# Fitting an antibody to a mixed surface on a putative pterin-4-alpha-carbinolamine dehydratase

This site poses a problem of mixed chemistry. Its loops and strands set exposed hydrophobic side chains among charged groups and backbone atoms, so a binder must cover the greasy parts without stranding the polar ones. The target is a putative pterin-4-alpha-carbinolamine dehydratase from Piscirickettsiaceae, and the binder is an antibody Fv. All structures and binding effects here are computed predictions, not laboratory measurements.

Target sequence: MTTEIALKDQSCETIEKGSKAMIIPRIESYLSQMPGWDVPLDYQTLTKTFSFKNYHQTVAFVNAITWVAHKEDHHPEICFGYNECKVILTTHSIKGISQNDFIMAAKIDALLD

Starting Fv: VH: QVQLVQSGAEVKKPGSSVKVSCKASGGTDNSNLFSWVRQAPGQGLEWMGWILANTDETNYAQKFQGRVIITADESSNTAYMELNSLKSEDTAVYYCAKLQSIYVYRGGHFDYLDAWIWGQGTMVTVSS VL: DIVLTQTPLSLPVSLGDQASISCRSSQSPRHSSRRSYLHWYLQKPGQSPKLLIYKASNRESGVPDRFSGSGSGTDFTLKISRVEAEDLGVYFCSQQYSYKPITFGAGTKLELK

The two are predicted to dock like this:
């Protein structure tokens, strides 16, 4: 049993040179805690689509994500339209998923608390 | 489009080992997942295992656990399958397959679609 | 593990016939946090399997529109509206989810009467 700080309260950290991507059992453990987030079969990206009533709400959410991404220095790919926003998280330097991706996912979810 | 090129056919004696290579080249490739599948003459497809090249994580079919070793060289985009203690019933065509990950925009939505691209196959014949 | 049951195992046809191939999965649809994918492949003699239909109903690039896939849950169907000579061969369904093994059906041989 661990007394880990909640993901949304952690801070993204610099990925050390030579680091490996997160292994599958760890990814699956985090996914079990994060409704609506999904990972493809190759475990390279962490994705979620958010829906809103209108364009204003959608753009406001996008702007909120960019504030968090700037603060954490870890930036998702964001695709959005009138009432949907798709967020795609990955860590390019390791060609896979890192703790930072899950931290960002939790912080993004928390924007809608 | 990504292409998978496998090493050439091999003839082996029972009790020996074989190592088949699979090199991915061409196209824009964003997947780390290689899978190995074999097909004995006149039989169906039998999954052997897969590897994630970025983490070296493997998953082996129970039938092959202890006899198969799957490895990858991420820098050369090449996967390898080694099958030990060969028997005559291991005579088969051995295929590698690599996951092709595609974003598709349909009906105003992005979707993430996973499909396999297959190598040409490598015939391994085990006979005394 | 998932077992995929294909019926029929042999399907004799005349050119121009409609053909229908069934694939049934022994396991429930994907869990809410994970997805599974059912694909259809054609293998002609001496060739590797070629993707026809991915994610149950989507035609791969270059696949004629006489091929269609349908189904959900545990029951899936591949249909060929008018069989042509180039369509002869063995058809396989396959399924995978998360880090589970890839499962293949036993195959259906589409052959001339």
């Amino acid at each position: 049993m661990t007394t880990e700080i909640a993901l949304k309260d952690q801070s993204c950290e610099t990925i050390e040179k030579g680091s490996k991507a997160m292994i599958i059992p760890r990814i699956e453990s985090y996914l079990s805690q994060m409704p609506g987030w999904d990972v493809p079969l190759d475990y390279q990206t962490l994705t979620k689509t958010f829906s809103f009533k209108n364009y204003h709400q959608t753009v406001a959410f996008v702007n909120a994500i960019t504030w968090v991404a700037h603060k954490e220095d870890h930036h998702p790919e964001i695709c959005f339209g009138y009432n949907e926003c798709k967020v795609i998280l990955t860590t390019h330097s390791i060609k896979g998923i890192s703790q930072n991706d899950f931290i960002m996912a939790a912080k993004i979810d928390a924007l809608l608390d | 489009q990504v292409q998978l090129v496998q090493s050439g056919a091999e003839v082996k004696k029972p009790g020996s080992s074989v190592k088949v290579s699979c090199k991915a080249s061409g196209g824009t490739d964003n997947s780390n997942l290689f899978s190995w599948v074999r097909q004995a003459p006149g039989q169906g497809l039998e999954w052997m295992g897969w590897i994630l090249a970025n983490t070296d994580e493997t998953n082996y079919a129970q039938k092959f656990q202890g006899r198969v070793i799957i490895t990858a060289d991420e820098s050369s985009n090449t996967a390898y399958m080694e099958l030990n203690s060969l028997k005559s019933e291991d005579t088969a065509v051995y295929y590698c397959a690599k996951l092709q990950s595609i974003y598709v925009y349909r009906g105003g939505h992005f979707d993430y679609l996973d499909a396999w691209i297959w190598g040409q196959g490598t015939m391994v014949t085990v006979s005394s | 593990d998932i077992v995929l049951t294909q019926t029929p195992l042999s399907l004799p046809v005349s050119l121009g016939d409609q053909a229908s191939i069934s694939c049934r999965s022994s396991q429930s649809p994907r869990h809410s946090s994970r997805r599974s994918y059912l694909h259809w492949y054609l293998q002609k003699p001496g060739q590797s399997p070629k993707l026809l239909i991915y994610k149950a109903s989507n035609r791969e690039s270059g696949v004629p529109d006489r091929f269609s896939g349908s189904g959900s849950g545990t029951d899936f169907t591949l249909k060929i509206s008018r069989v042509e000579a180039e369509d002869l061969g063995v058809y396989f369904c396959s399924q995978q989810y998360s880090y589970k093994p890839i499962t293949f059906g036993a195959g259906t041989k589409l052959e001339l009467k």

Numbering is sequential along each chain. Antibody residues are marked VH or VL; unmarked residues belong to the target. Each candidate is built on the incumbent, the best design so far, and compared with it.

## 1. VH 57 and 110, VL 34

With glutamine in place of VH Glu57, leucine in place of VH Phe110 and lysine in place of VL Arg34, the candidate is predicted to bind far less strongly than the starting design. Originally, VH Glu57 hydrogen-bonds to the Ile24 backbone, VH Phe110 rests on Cys79 and Lys86, and VL Arg34 forms a salt bridge with Glu28. The candidate cannot be placed reliably on the target, so blame cannot be assigned.

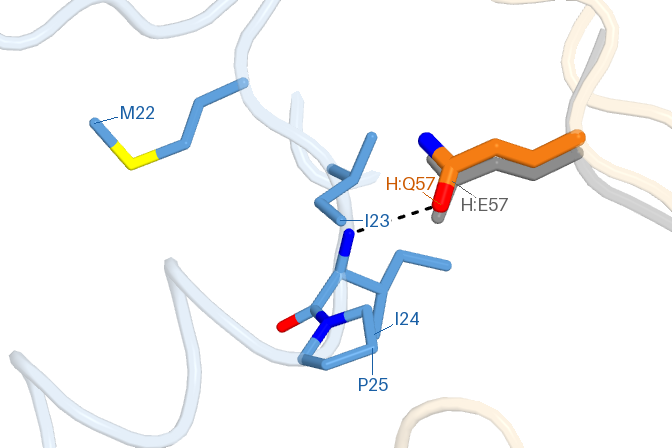
Glutamine in place of VH Glu57 near Ile23 and Ile24, with the old side chain gray, the new one orange and target residues blue. Each close-up shows one of several predicted models, with close polar atoms joined by dashes; the discussion ignores those that don't recur across predictions.

## 2. VH 101, VL 33

Threonine in place of VH Ser101 and asparagine in place of VL Ser33 send predicted binding sharply upward. VH Ser101 only grazes Asp42, whereas threonine, with its extra methyl, packs against Pro40. VL 33 remains marginal. Nearby in CDR-H3, VH Tyr103, VH Phe110 and VH Tyr112 gain hydrogen bonds to Thr45, Glu84 and Asp38 respectively, suggesting a better-seated loop. Both swaps carry forward.

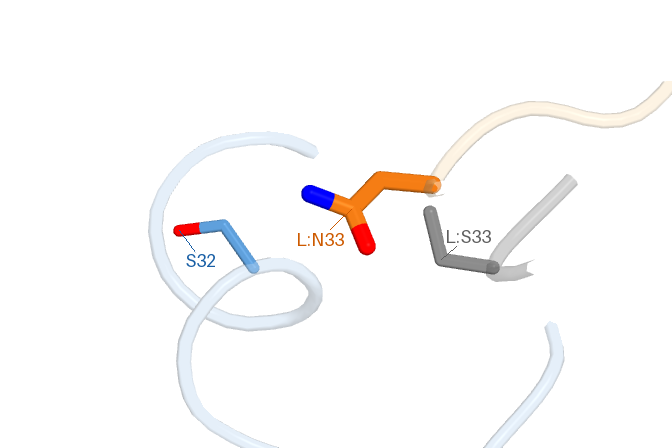
Asparagine in place of VL Ser33, near target Ser32.

## 3. VH 99 and 102, VL 102

The sequence with valine in place of VH Leu99, glutamine in place of VH Ile102 and leucine in place of VL Ile102 is modelled to bind about as tightly as the incumbent. The shorter valine keeps Leu41 but loses Asp42, and neither position 102 holds a steady contact before or after. The incumbent stays.

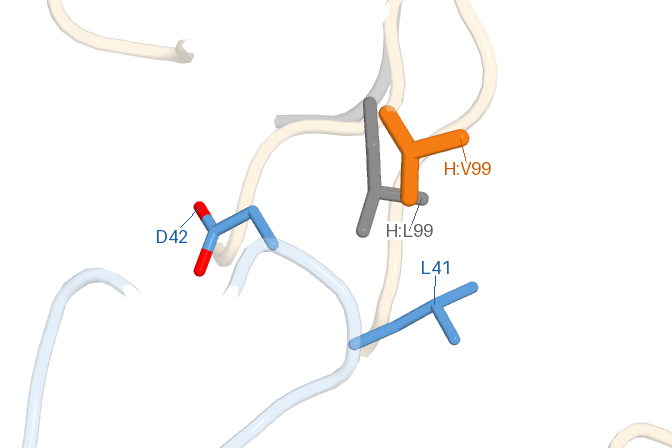
Valine in place of VH Leu99, with Leu41 and Asp42.

## 4. VL 37 and 98

Given phenylalanine in place of VL Tyr37 and isoleucine in place of VL Ser98, the candidate is expected to bind about as strongly as the incumbent. VL 37 lets go of Leu41, while isoleucine lies against Glu28 and Tyr43, which serine only brushes. Loss and gain may cancel, and neither swap is kept.

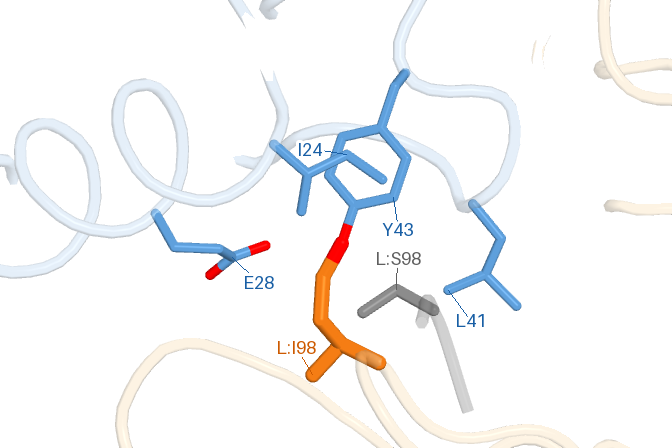
Isoleucine in place of VL Ser98, with Glu28, Leu41 and Tyr43.

## 5. VH 30 and 99, VL 30

Aspartate in place of VH Asn30, valine in place of VH Leu99 and valine in place of VL Arg30 move predicted binding upward. VH 30 goes from skimming Gln44 to hydrogen-bonding with it through its own main chain, and the VH Thr101 backbone gains a bond to Asp42. VH 99 loosens on Leu41 as VH Leu33 picks it up; VL 30 stays out of contact. The new backbone bonds may explain the gain, though no swap is isolated. This becomes the incumbent.

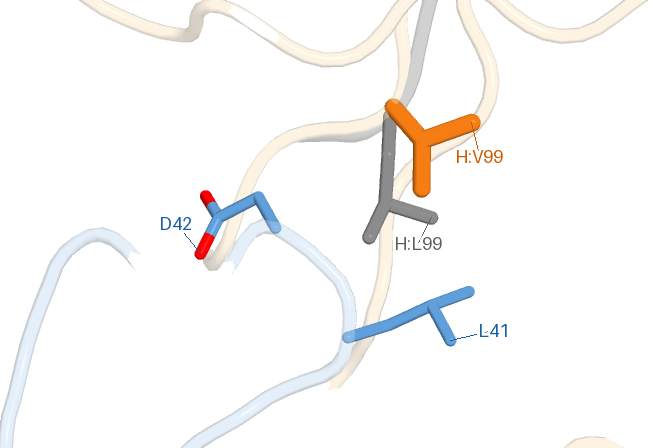
Valine in place of VH Leu99, beside Leu41 and Asp42.

## 6. VH 30, 112 and 114

The sequence carrying glutamine in place of VH Asp30, phenylalanine in place of VH Tyr112 and tyrosine in place of VH Asp114 is predicted to bind more loosely. VH 30 and VH 114 keep their hydrogen bonds, and the new tyrosine also reaches Pro40. Phenylalanine preserves the packing on Asp38, Pro40 and Thr47, but has no hydroxyl to offer Asp38, a plausible cost.

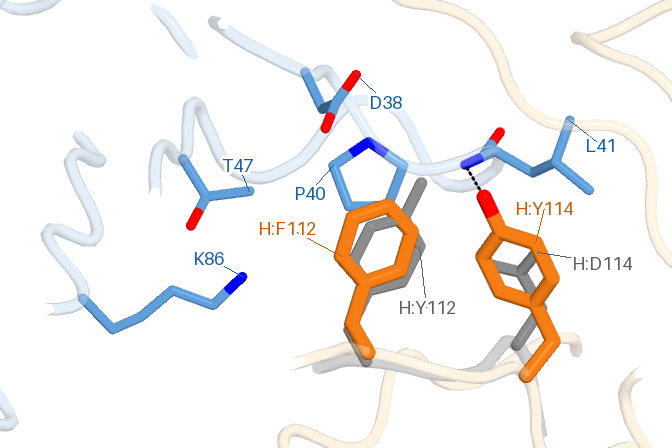
Phenylalanine in place of VH Tyr112 and tyrosine in place of VH Asp114, with Asp38, Pro40, Leu41 and Thr47.

## 7. VH 110 and 112, VL 102

With tryptophan in place of both VH Phe110 and VH Tyr112, and arginine in place of VL Ile102, the candidate is computed to bind far less strongly. The larger rings cover less: VH 110 loses its packing on Phe80 and Glu84, and VH 112 retains only Pro40. VL 102 also gives up the Leu41 contact it has in this incumbent. The indoles probably fit poorly.

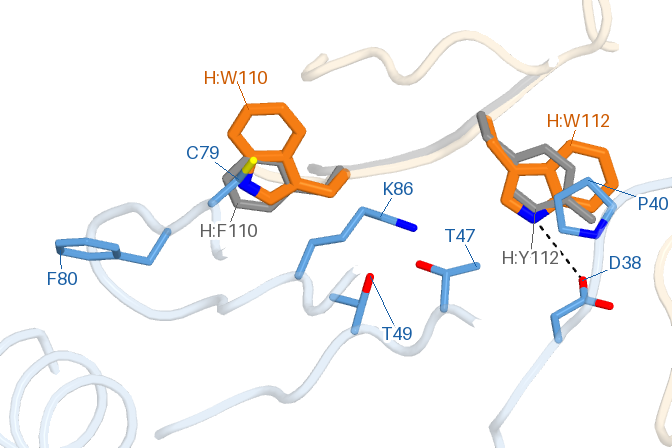
Tryptophan in place of VH Phe110 and VH Tyr112, with Asp38, Pro40, Cys79, Phe80 and Lys86.

## 8. VH 103, VL 29 and 31

For tryptophan in place of VH Tyr103, leucine in place of VL Pro29 and lysine in place of VL His31, the predicted direction is upward. Tryptophan trades a hydrogen bond to Thr45 for packing against it, while still covering Thr47, Lys86 and Ile88; this stretch of strand seems to suit a broad ring. The VL swaps make little contact themselves, but neighboring VL Ser32 now engages Pro35 and the Gly36 backbone, so either chain could be responsible. All three carry forward.

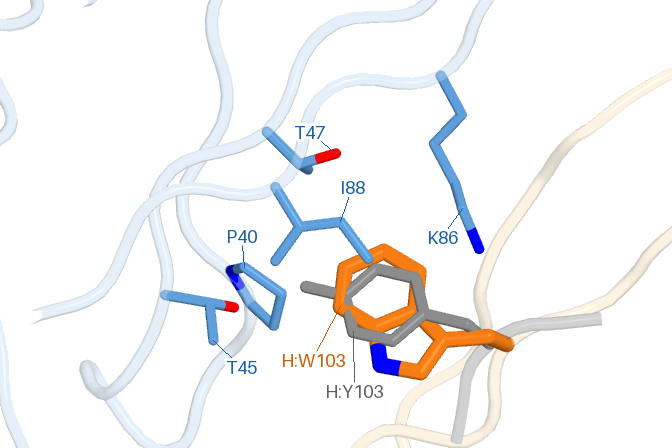
Tryptophan in place of VH Tyr103, with Thr45, Thr47, Lys86 and Ile88.

## 9. VH 30, 110 and 114

The sequence with asparagine in place of VH Asp30, tyrosine in place of VH Phe110 and glycine in place of VH Asp114 is modelled to bind far more loosely. Tyrosine keeps the ring's contacts and adds a bond to the Phe80 backbone. However, VH 30 loses its main-chain bonds to Gln44 and Lys95, and glycine forfeits the aspartate's bond to the Leu41 backbone. VH Leu33 and VH Trp50 also leave Leu41, suggesting a wider loosening there.

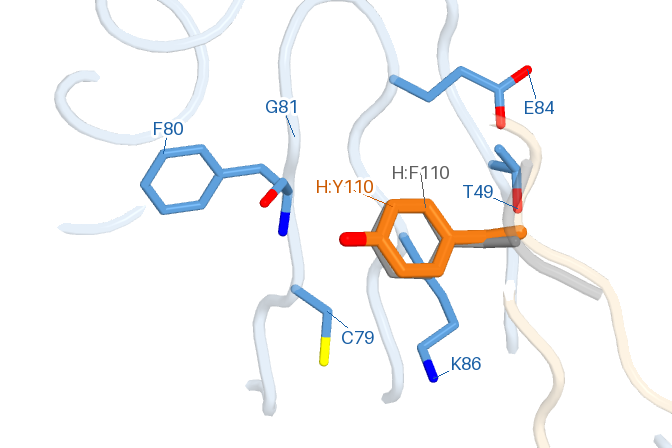
Tyrosine in place of VH Phe110, with Cys79, Phe80, Glu84 and Lys86.

## 10. VH 33 and 114

With isoleucine in place of VH Leu33 and glutamate in place of VH Asp114, the candidate is expected to bind far less strongly. Isoleucine keeps Asp42 but loses Leu41. Glutamate preserves the Leu41 backbone bond and adds Pro40, while peripheral contacts with Lys95 and Pro35 drop away. The longer acid may displace the loops, but the contacts do not fully explain so large a fall.

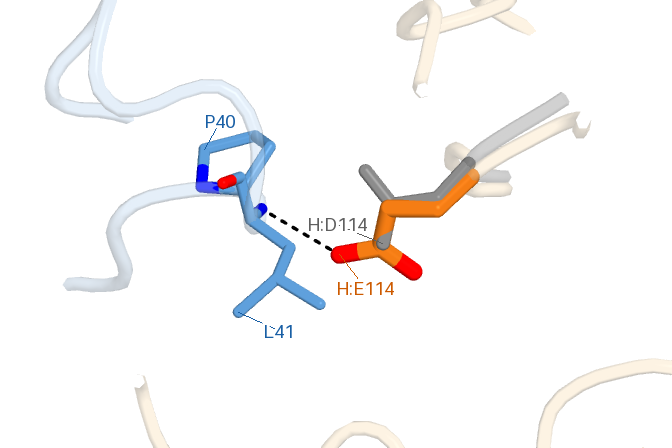
Glutamate in place of VH Asp114, with Pro40 and Leu41.

## 11. VH 33 and 57

Methionine in place of VH Leu33 and tyrosine in place of VH Glu57 leave predicted binding about level. Methionine also loses Leu41, though VH Trp116 and VL Ile102 move onto it. Tyrosine gives up the Ile24 backbone bond and extends its packing from Ile23 and Ile24 to Pro25. The added packing may offset the lost bonds, including those from CDR-H1 to Gln44 and Lys95. The incumbent stays.

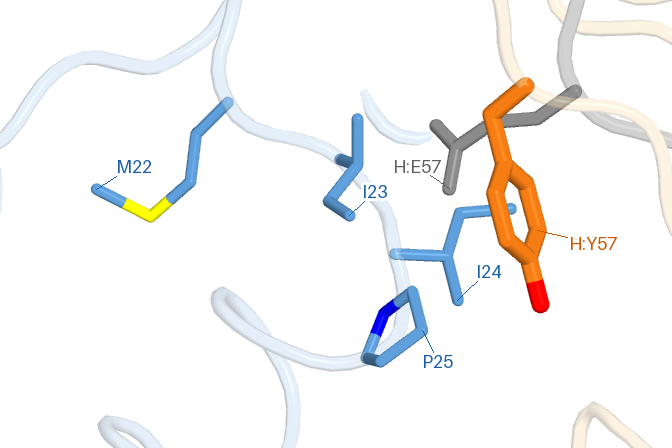
Tyrosine in place of VH Glu57, with Ile23, Ile24 and Pro25.

## 12. VH 105, 110 and 112

The sequence containing phenylalanine in place of VH Tyr105, serine in place of VH Phe110 and lysine in place of VH Tyr112 is predicted to bind far more loosely. VH 105 loses only a glancing contact with Gly81. Serine, however, abandons the patch around Cys79 and Phe80, and lysine loses the Asp38 bond and merely skims Pro40. New polar links to Lys86, including a salt bridge from VH Asp111, apparently cannot replace the rings.

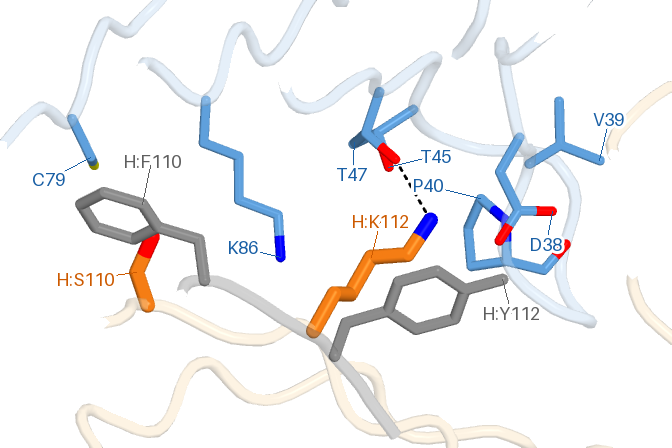
Serine in place of VH Phe110 and lysine in place of VH Tyr112, with Asp38, Pro40, Cys79 and Lys86.

## 13. VH 30 and 99, VL 37

Given threonine in place of VH Asp30, leucine in place of VH Val99 and phenylalanine in place of VL Tyr37, the candidate is computed to bind less strongly. VH 30 keeps Gln44 but loses Lys95, and VH 99 touches Leu41 either way. In this incumbent VL Tyr37 hydrogen-bonds to Asp38, which phenylalanine cannot do. That bond is absent going into candidate 4, perhaps explaining why the same swap is tolerated there.

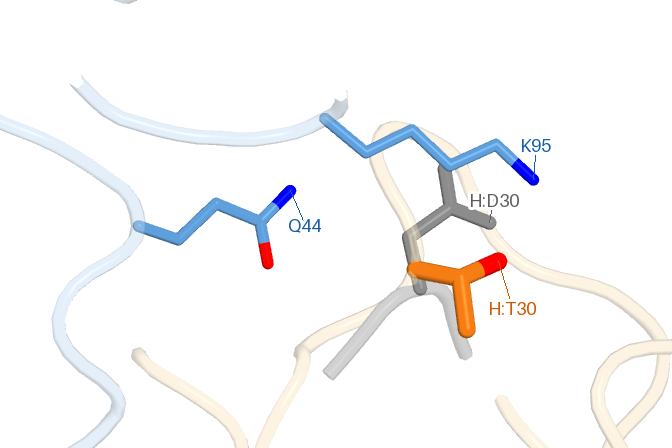
Threonine in place of VH Asp30, with Gln44 and Lys95.

## 14. VH 31, 105 and 108

Asparagine in place of VH Ser31, valine in place of VH Tyr105 and glutamine in place of VH Gly108 send predicted binding sharply downward. All three start with only faint contacts: VH 31 near Asp42, Gln44 and Lys95, VH 105 near Gly81, and VH 108 near Asn83 and Glu84. These stay faint or vanish, and VH Asp30 loses Lys95. That hardly accounts for the drop; replacing glycine may strain CDR-H3.

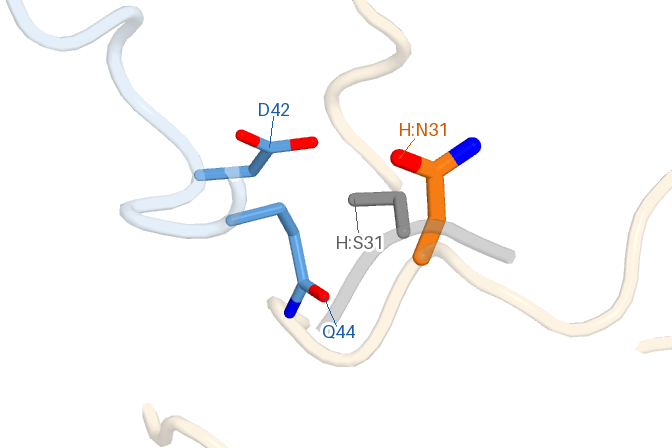
Asparagine in place of VH Ser31, with Asp42 and Gln44.

## 15. VH 30, 103 and 114

The sequence with asparagine in place of VH Asp30, tyrosine in place of VH Trp103 and glycine in place of VH Asp114 is modelled to bind far more loosely. Tyrosine regains its Thr45 bond, but VH 30 loses Lys95 and glycine makes no lasting contact. VH Leu33 and VH Trp50 again release Leu41. Candidate 9 shares the asparagine and glycine, which casts suspicion on that pair.

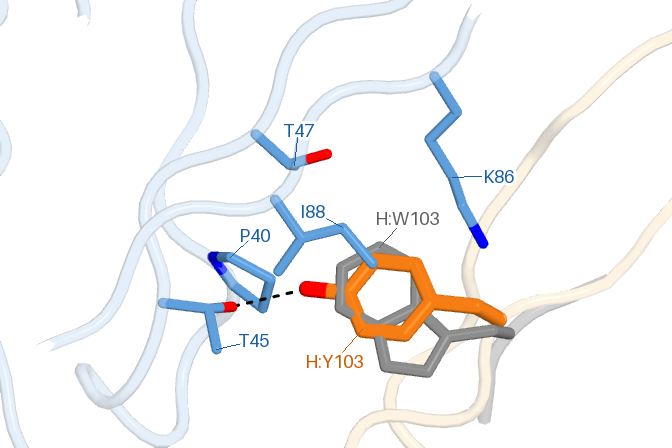
Tyrosine in place of VH Trp103, with Thr45, Thr47, Lys86 and Ile88.

## What this target wants

The best design is candidate 8, predicted to bind far more strongly than the start, with a confidently modelled interface. It accumulates VH Asp30, Val99, Thr101 and Trp103, and VL Leu29, Val30, Lys31 and Asn33.

Final Fv: VH: QVQLVQSGAEVKKPGSSVKVSCKASGGTDDSNLFSWVRQAPGQGLEWMGWILANTDETNYAQKFQGRVIITADESSNTAYMELNSLKSEDTAVYYCAKVQTIWVYRGGHFDYLDAWIWGQGTMVTVSS VL: DIVLTQTPLSLPVSLGDQASISCRSSQSLVKSNRRSYLHWYLQKPGQSPKLLIYKASNRESGVPDRFSGSGSGTDFTLKISRVEAEDLGVYFCSQQYSYKPITFGAGTKLELK

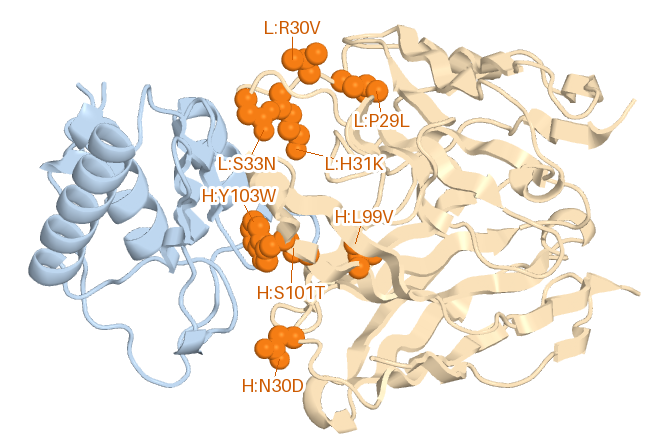
The final complex, with the target pale blue, the binder pale orange and side chains that differ from the start as orange spheres.

Because the swaps come in groups, preferences at single positions are inferences. The predictions favor enclosing Leu41 with nonpolar side chains, here VH Leu33, Trp50 and Val99, while VH Asp114 bonds to its backbone and the compact VH Thr101 meets Pro40 and Asp42.

Along the strands they favor aromatic rings of matched size: tryptophan at VH 103 over Thr47 and Ile88, phenylalanine at VH 110 over Cys79 and Phe80, and tyrosine at VH 112. Asp38 appears to want hydroxyl donors, supplied by VH Tyr112 and VL Tyr37. At the rim, aspartate at VH 30 is favored beside Gln44 and Lys95, while VH 57 can cover Ile23 and Ile24 with glutamate or tyrosine.

The predictions argue against replacing VH Asp114, putting tryptophan or non-aromatic residues at VH 110 and 112, and removing hydroxyls that bond to Asp38. They also counsel caution with lightly contacting loop residues such as VH Gly108, which may matter for shape.